# Mutating a nanobody against RNA polymerase subunit RPABC3

The target is RPABC3, a subunit shared by eukaryotic DNA-directed RNA polymerases I, II and III.

Target sequence: MSLPSCLFEDRFVINSVDSGKFDRIGRIRGRSVGFDADLILDINNELFPVREKESLYIGLSSQVSVNPNDIVWDNSGPQTLMDQYDYVMYGKIYRVEEKQSDRRSLYASFGGLLMSLTADKNLVGDFSLDMRLYCLVRRSEDII

Starting nanobody: EVQLVESGGGLVQAGGSLRLSCVASGITISNRMMAWYRQPPGNERDWVATIYNDKIAYADSVKGRFTVSRDNAKNTLYLQMNSLEPEDTATYYCWDVAFDIWGQGTLVTVSS

Co-folded model of the target and the binder:
Amino acid sequence: MSLPSCLFEDRFVINSVDSGKFDRIGRIRGRSVGFDADLILDINNELFPVREKESLYIGLSSQVSVNPNDIVWDNSGPQTLMDQYDYVMYGKIYRVEEKQSDRRSLYASFGGLLMSLTADKNLVGDFSLDMRLYCLVRRSEDII
Amino acid sequence: EVQLVESGGGLVQAGGSLRLSCVASGITISNRMMAWYRQPPGNERDWVATIYNDKIAYADSVKGRFTVSRDNAKNTLYLQMNSLEPEDTATYYCWDVAFDIWGQGTLVTVSS
């Protein structure tokens, strides 16, 4: 049993979090440390509160298992990619935009929670319009 | 226990070359997100390069001079450094990005 690789993953340092006192949605902004990507992401702030200067490991994948019918119920390791993360959203890419300096922006919606990811086009070339997508998030303190 | 051990640093004249190694134990690093960082004397760590699967990115200051590669059979990450400049003087670290695990570093000194 093998787990699929994410199409993109990196560690992001969060430099701003925008939310109101009565708003269940937090908009986080960060820059990644591996591939120098820029992220804006809406999160359910009630389920997964995020603070400035926090480090988050974020993966984007079209699949969480190679074959869902082959999931084995045992405790030898993770059964899907979701088992490795603390917070998971599922949605769709609704816009792909070419930027200057060979960068590309991906825009996704996860049930109305929005994401934009901007990175070098060679790092995000596997994403396409209308692609279904998991956004998988964990805190650095929740390592394996 | 997961450990990363860098080696291959040393003193080199400007224009010279060095190859750094980062040997991993306790994990298999194939297809993992791995990075090289460097810390110049008296300064903060600066990003050098990152590899994930078949994707590699480099800092602008090292593009065309440095090359990252991985030997899965030896569980080793490499940094080939060519055309070295005195500004490349630093302690070089490898980093497992997902586990947030650093090696101890290897010192590179580039003399003019």

The site includes the target's strand residues E9, D10, R11, Y57 and R138, a loop carrying V33, G34 and F35, and a patch around L123 and D126. The nanobody meets it with all three complementarity-determining regions (CDRs) and part of its framework. Residues are numbered sequentially along each chain, not by an antibody scheme, and all mutations are in the binder.

Every structure and binding outcome described here is a computational prediction, not a measurement. Each mutant is made from, and compared with, the working design, meaning the best sequence so far.

1. D100E lengthens a CDR3 aspartate that rests against target R11. Predicted affinity falls steeply, and the starting sequence remains the working design. The mutant cannot be placed reliably on the target, so no contacts explain why one extra methylene costs so much.

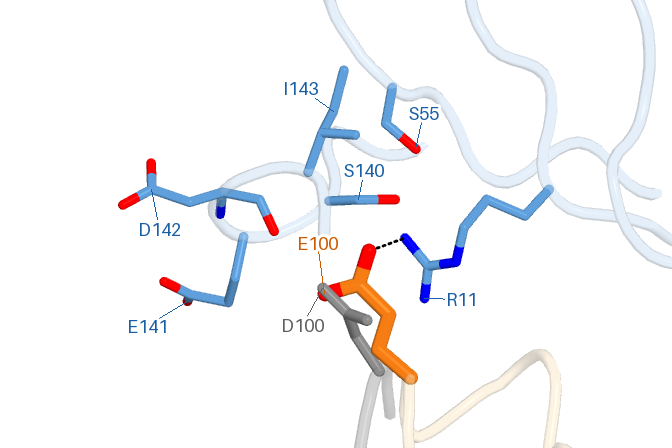
D100E near target R11 and S140 to I143, with the old side chain gray, the new one orange and target residues blue. Throughout, dashed lines are the polar contacts of just the one model drawn; the text counts only contacts that most of the models share.

2. R32A/F99N replaces a CDR1 arginine with no stable target contact and a CDR3 phenylalanine lying against target I144. Computed binding goes up, and both mutations enter the working design. N99 only grazes target R11 and R138, A32 has no steady partner, and binder Y37, W47 and K55 each lose a hydrogen bond to the target backbone. These contacts do not explain the gain, and neither mutation can be credited alone.

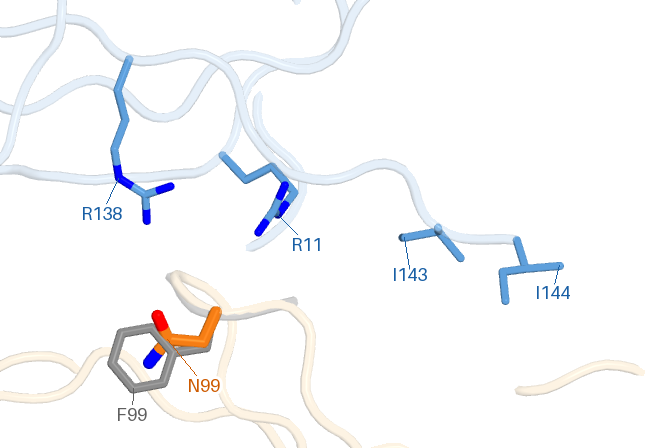
F99N beside target R11, R138, I143 and I144.

3. K55R alters a CDR2 lysine that leans on target L123 and forms a salt bridge with target D126. By the model, the mutant is far less likely to bind. No dependable pose emerges. Since the charge is preserved, the broad guanidinium group may simply fit this spot less well than lysine's compact amine.

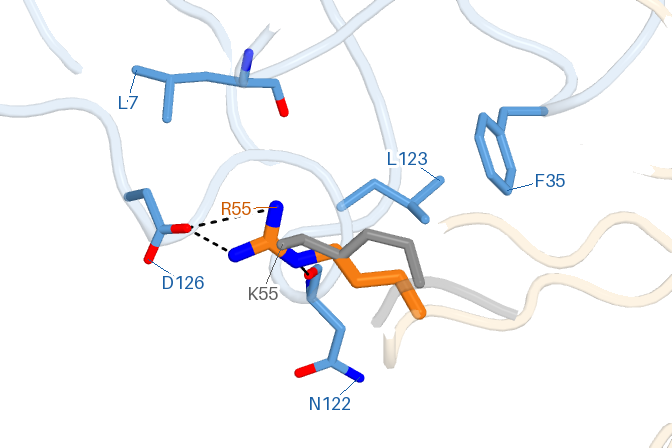
K55R with target L7, F35, N122, L123 and D126.

4. W95I/D100K changes a CDR3 tryptophan packed against target R11 and V33, and an aspartate that now only brushes target R11 and E141 to I143. Predicted affinity is about the same, so the working design stands. The pose shifts: I95 holds no steady contact, while K100 touches target S140 and, despite their like charges, R11. Binder Y37 and W47 regain hydrogen bonds to the target loop, perhaps offsetting the missing tryptophan and the lost bond from binder Y52 to target C6.

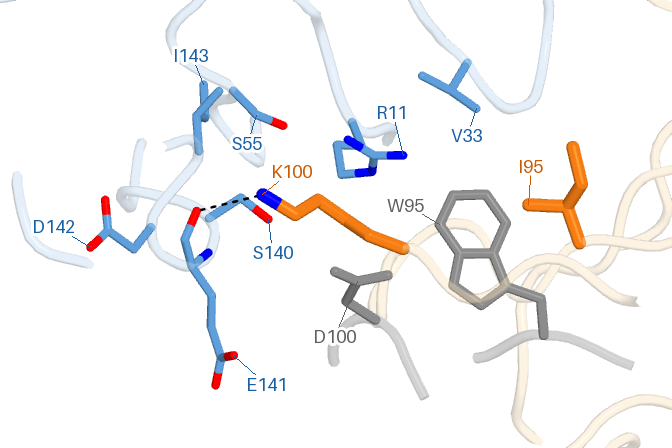
W95I/D100K among target R11, V33 and S140 to I143.

5. A98S/N99E acts on two CDR3 neighbors. A98 hydrogen-bonds through its backbone to target R11 and R138 and sits against target Y57, whereas N99 makes only glancing contacts. Computed binding goes down sharply. S98 keeps neither hydrogen bond and E99 has no stable partner. Losing those backbone bonds is a plausible cause, though either mutation could be responsible.

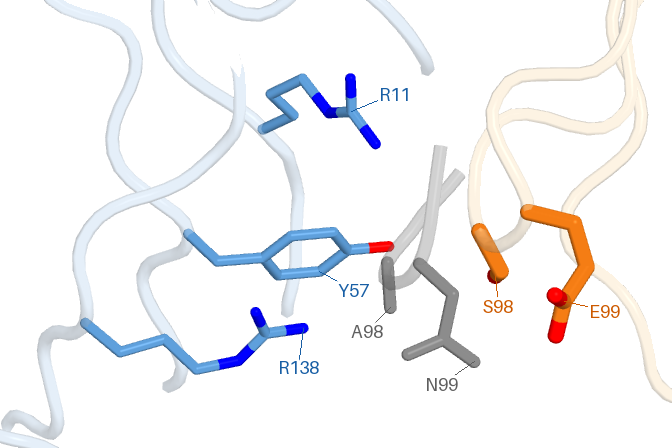
A98S/N99E facing target R11, Y57 and R138.

6. V97W enlarges a CDR3 valine whose backbone hydrogen-bonds to target R11. Predicted affinity is much lower, and the model finds no convincing placement. The rigid indole is probably too bulky to fit while the backbone keeps that bond.

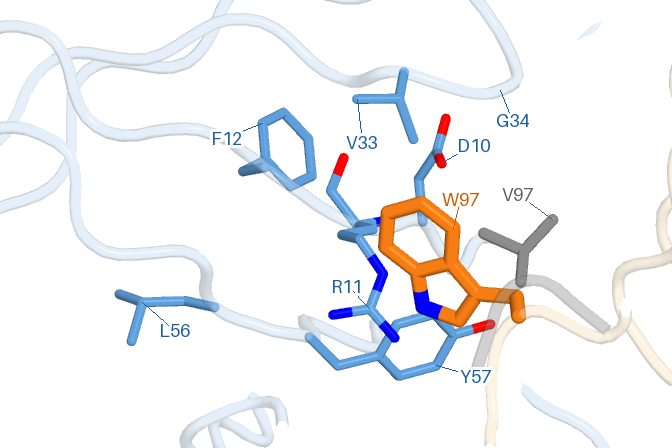
V97W laid onto the earlier design's pose, near target D10, R11, V33 and Y57.

7. T50Q replaces a CDR2 threonine that hydrogen-bonds to the backbone of target G34 and nestles against G34 and F35. Predicted affinity falls a long way, leaving the pose uncertain. Glycine lets a partner approach closely, so a short hydroxyl-bearing side chain likely suits this loop better than a long amide.

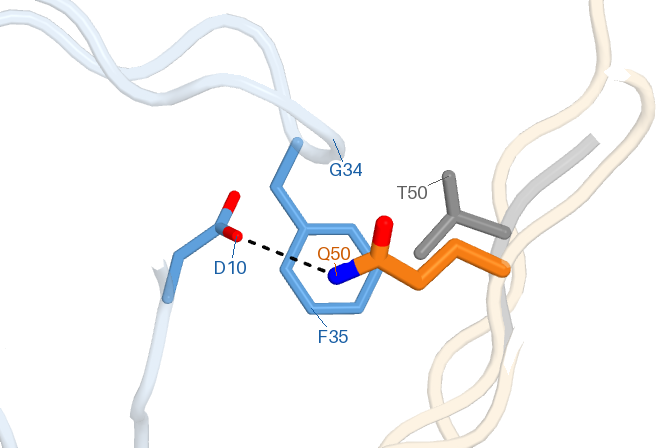
T50Q next to target D10, G34 and F35.

8. I51F/V97T changes a CDR2 isoleucine that scarcely reaches target F35, along with the valine whose backbone bonds to target R11. The mutant is much less likely to bind, by the model, and has no trustworthy pose. Phenylalanine might distort CDR2, or threonine might be too polar for position 97; the pair does not separate these possibilities.

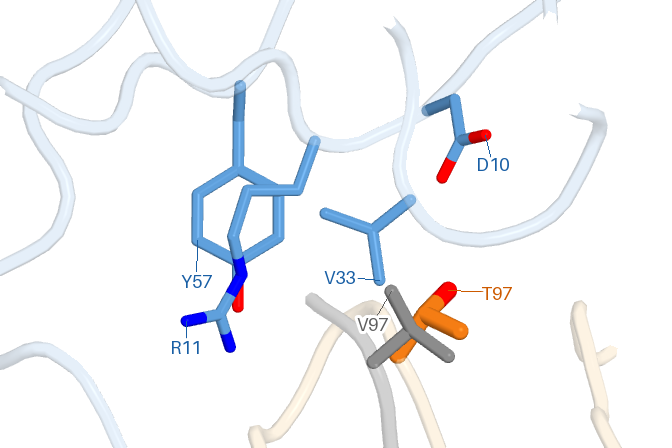
V97T with target D10, R11, V33 and Y57.

9. K55D/D100E reverses the charge of the lysine paired with target D126 and lengthens the aspartate loosely touching target R11. Computed binding goes far down. The nanobody adopts a different pose, in which D55 forms a salt bridge with target R27. Repulsion from target D126 may contribute, but D100E was already costly alone in the starting design. A new salt bridge need not mean a better interface.

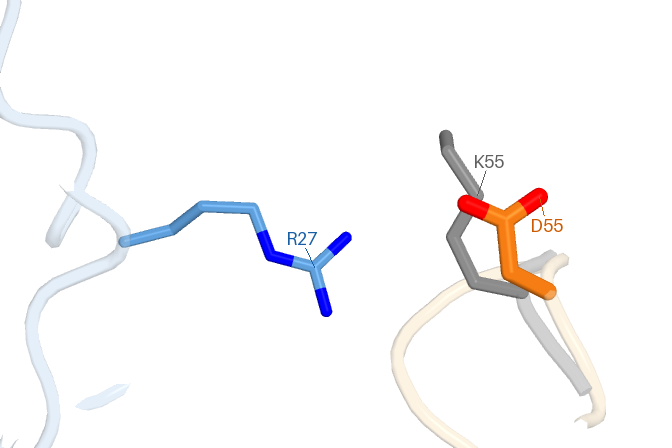
K55D and target R27, with the old binder laid onto the new pose.

10. V97L adds one carbon to the CDR3 valine, whose only steady contact is its backbone bond to target R11. Predicted affinity rises, and V97L joins R32A/F99N in the working design. L97 keeps that bond and also packs against target V33. Binder Y37 recovers its hydrogen bond to the same residue's backbone, although binder M33 and Y52 lose some packing. Leucine seems to reach a hydrophobic surface that valine misses, without the bulk of tryptophan.

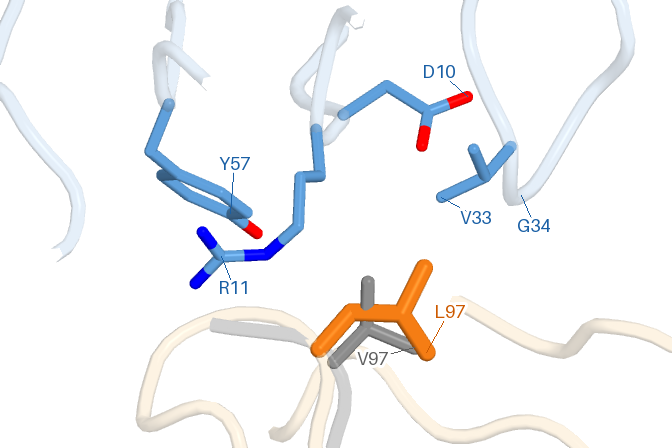
V97L amid target D10, R11, V33, G34 and Y57.

11. M33I/K55D replaces a CDR1 methionine lying across target D10 and F35, and the lysine contacting target L123 and D126. Predicted affinity is far lower, with no well-defined complex. Aspartate would face a like charge, and branched isoleucine may not follow methionine's path, but neither effect is isolated.

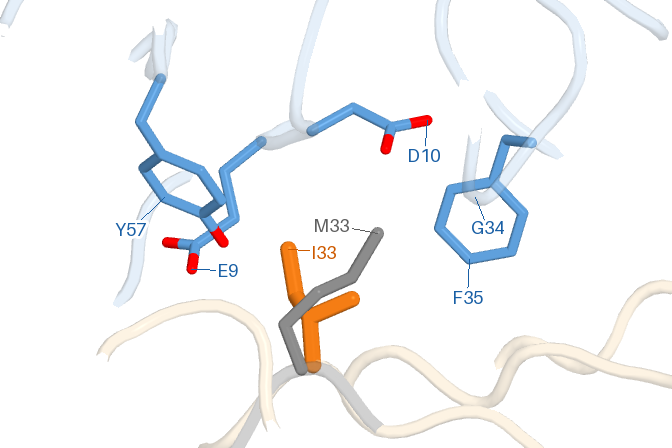
M33I laid onto the earlier design's pose, beside target E9, D10, G34, F35 and Y57.

12. W95N puts a small amide in place of the tryptophan covering target R11 and V33. Computed binding goes down heavily. N95 makes no lasting contact, and added packing between binder M33 and target E9 does not appear to compensate. Lost hydrophobic bulk is the likely cause. Mutant 4 tolerated isoleucine here, but that residue is nonpolar and came with D100K and a shifted pose.

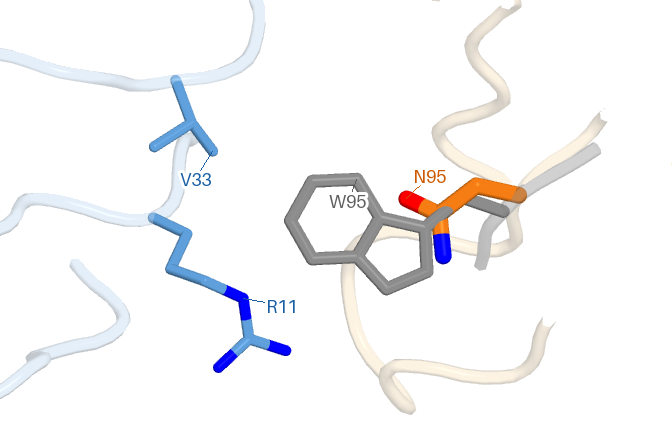
W95N opposite target R11 and V33.

13. M33D introduces an acid where methionine touches target D10 and F35. By the model, binding becomes far less likely, and no reliable pose is found. Aspartate probably gives up nonpolar packing while bringing negative charge close to target E9 and D10.

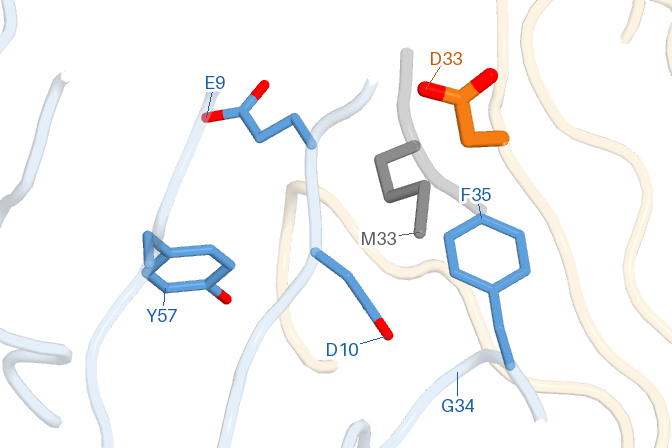
M33D near target E9, D10, G34, F35 and Y57.

14. T50L/L97Y changes the threonine bonded to target G34 and the leucine contacting target R11 and V33. Predicted affinity falls sharply, and the model cannot settle on a complex. Leucine lacks threonine's hydroxyl, and tyrosine may crowd position 97 as tryptophan appeared to. Either could account for the result.

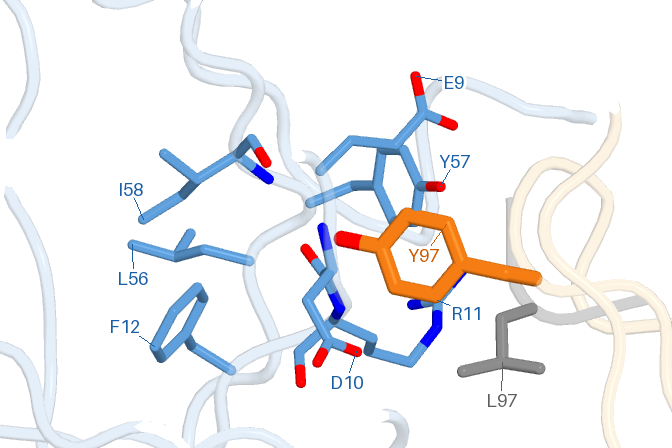
L97Y laid onto the earlier design's pose, with target E9 to F12 and L56 to I58.

15. A98E/N99Q lengthens both the alanine contacting target R11, Y57 and R138 and the asparagine that now skims target R11 and I143. Predicted affinity is much lower, with the pose unresolved. Although the nearby arginines could attract glutamate, there may be little room beside target Y57. An effect of N99Q cannot be excluded.

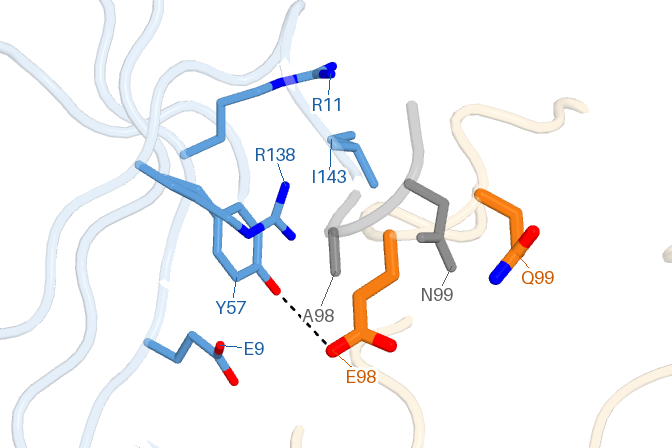
A98E/N99Q with target E9, R11, Y57, R138 and I143.

16. Y52M replaces a CDR2 tyrosine that hydrogen-bonds to target E9 and the backbone of target C6, while resting against E9 and F35. Computed binding goes down, though less drastically than in the other losses. M52 packs against target F8, E9 and F35, and binder K55 gains hydrogen bonds to the backbone of target L7 and L123. Both tyrosine hydrogen bonds disappear, which probably outweighs these gains.

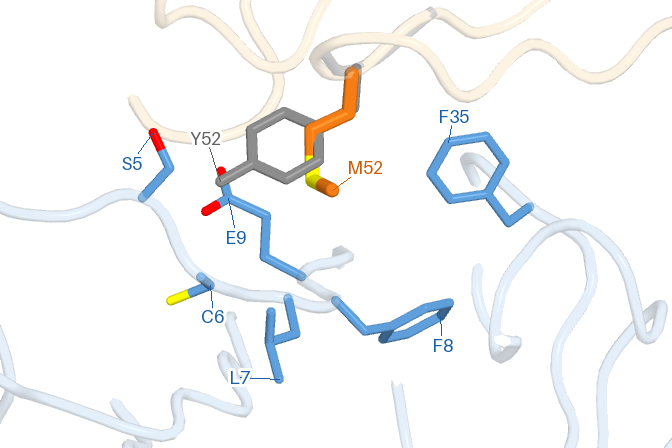
Y52M alongside target S5 to E9 and F35.

The best design overall is mutant 10, which carries R32A/V97L/F99N. Its predicted affinity is far higher than that of the starting nanobody, and its interface is modelled with confidence.

Final nanobody: EVQLVESGGGLVQAGGSLRLSCVASGITISNAMMAWYRQPPGNERDWVATIYNDKIAYADSVKGRFTVSRDNAKNTLYLQMNSLEPEDTATYYCWDLANDIWGQGTLVTVSS

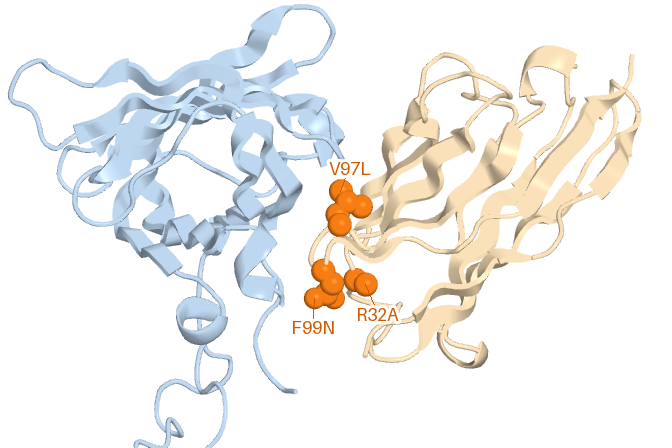
The whole final complex, with the target pale blue, the binder pale orange and the side chains of R32A/V97L/F99N as orange spheres.

The predictions favor a binder that holds the target's V33 to F35 loop and the neighboring strands together. Around target F35, they favor flexible, nonpolar methionine at binder position 33, short, hydrogen-bonding threonine at 50, and tyrosine at 52 for both packing and hydrogen bonds. Lysine at 55 pairs with target D126 and is preferred over arginine. Binder Y37 and A57 also contact the loop, but neither was varied.

In CDR3, the predictions favor tryptophan at 95 and leucine at 97 against target V33, with the backbones of L97 and a small A98 bonded to target R11. Alanine at 32 and asparagine at 99 are favored as a pair, for no evident structural reason.

The single mutations argue against an acid at 33, glutamine at 50, methionine at 52, arginine at 55, a small polar residue at 95, a bulky aromatic at 97 and glutamate at 100. An acid at 55 and larger residues at 98 also look unfavorable in the model, although that evidence comes only from double mutants.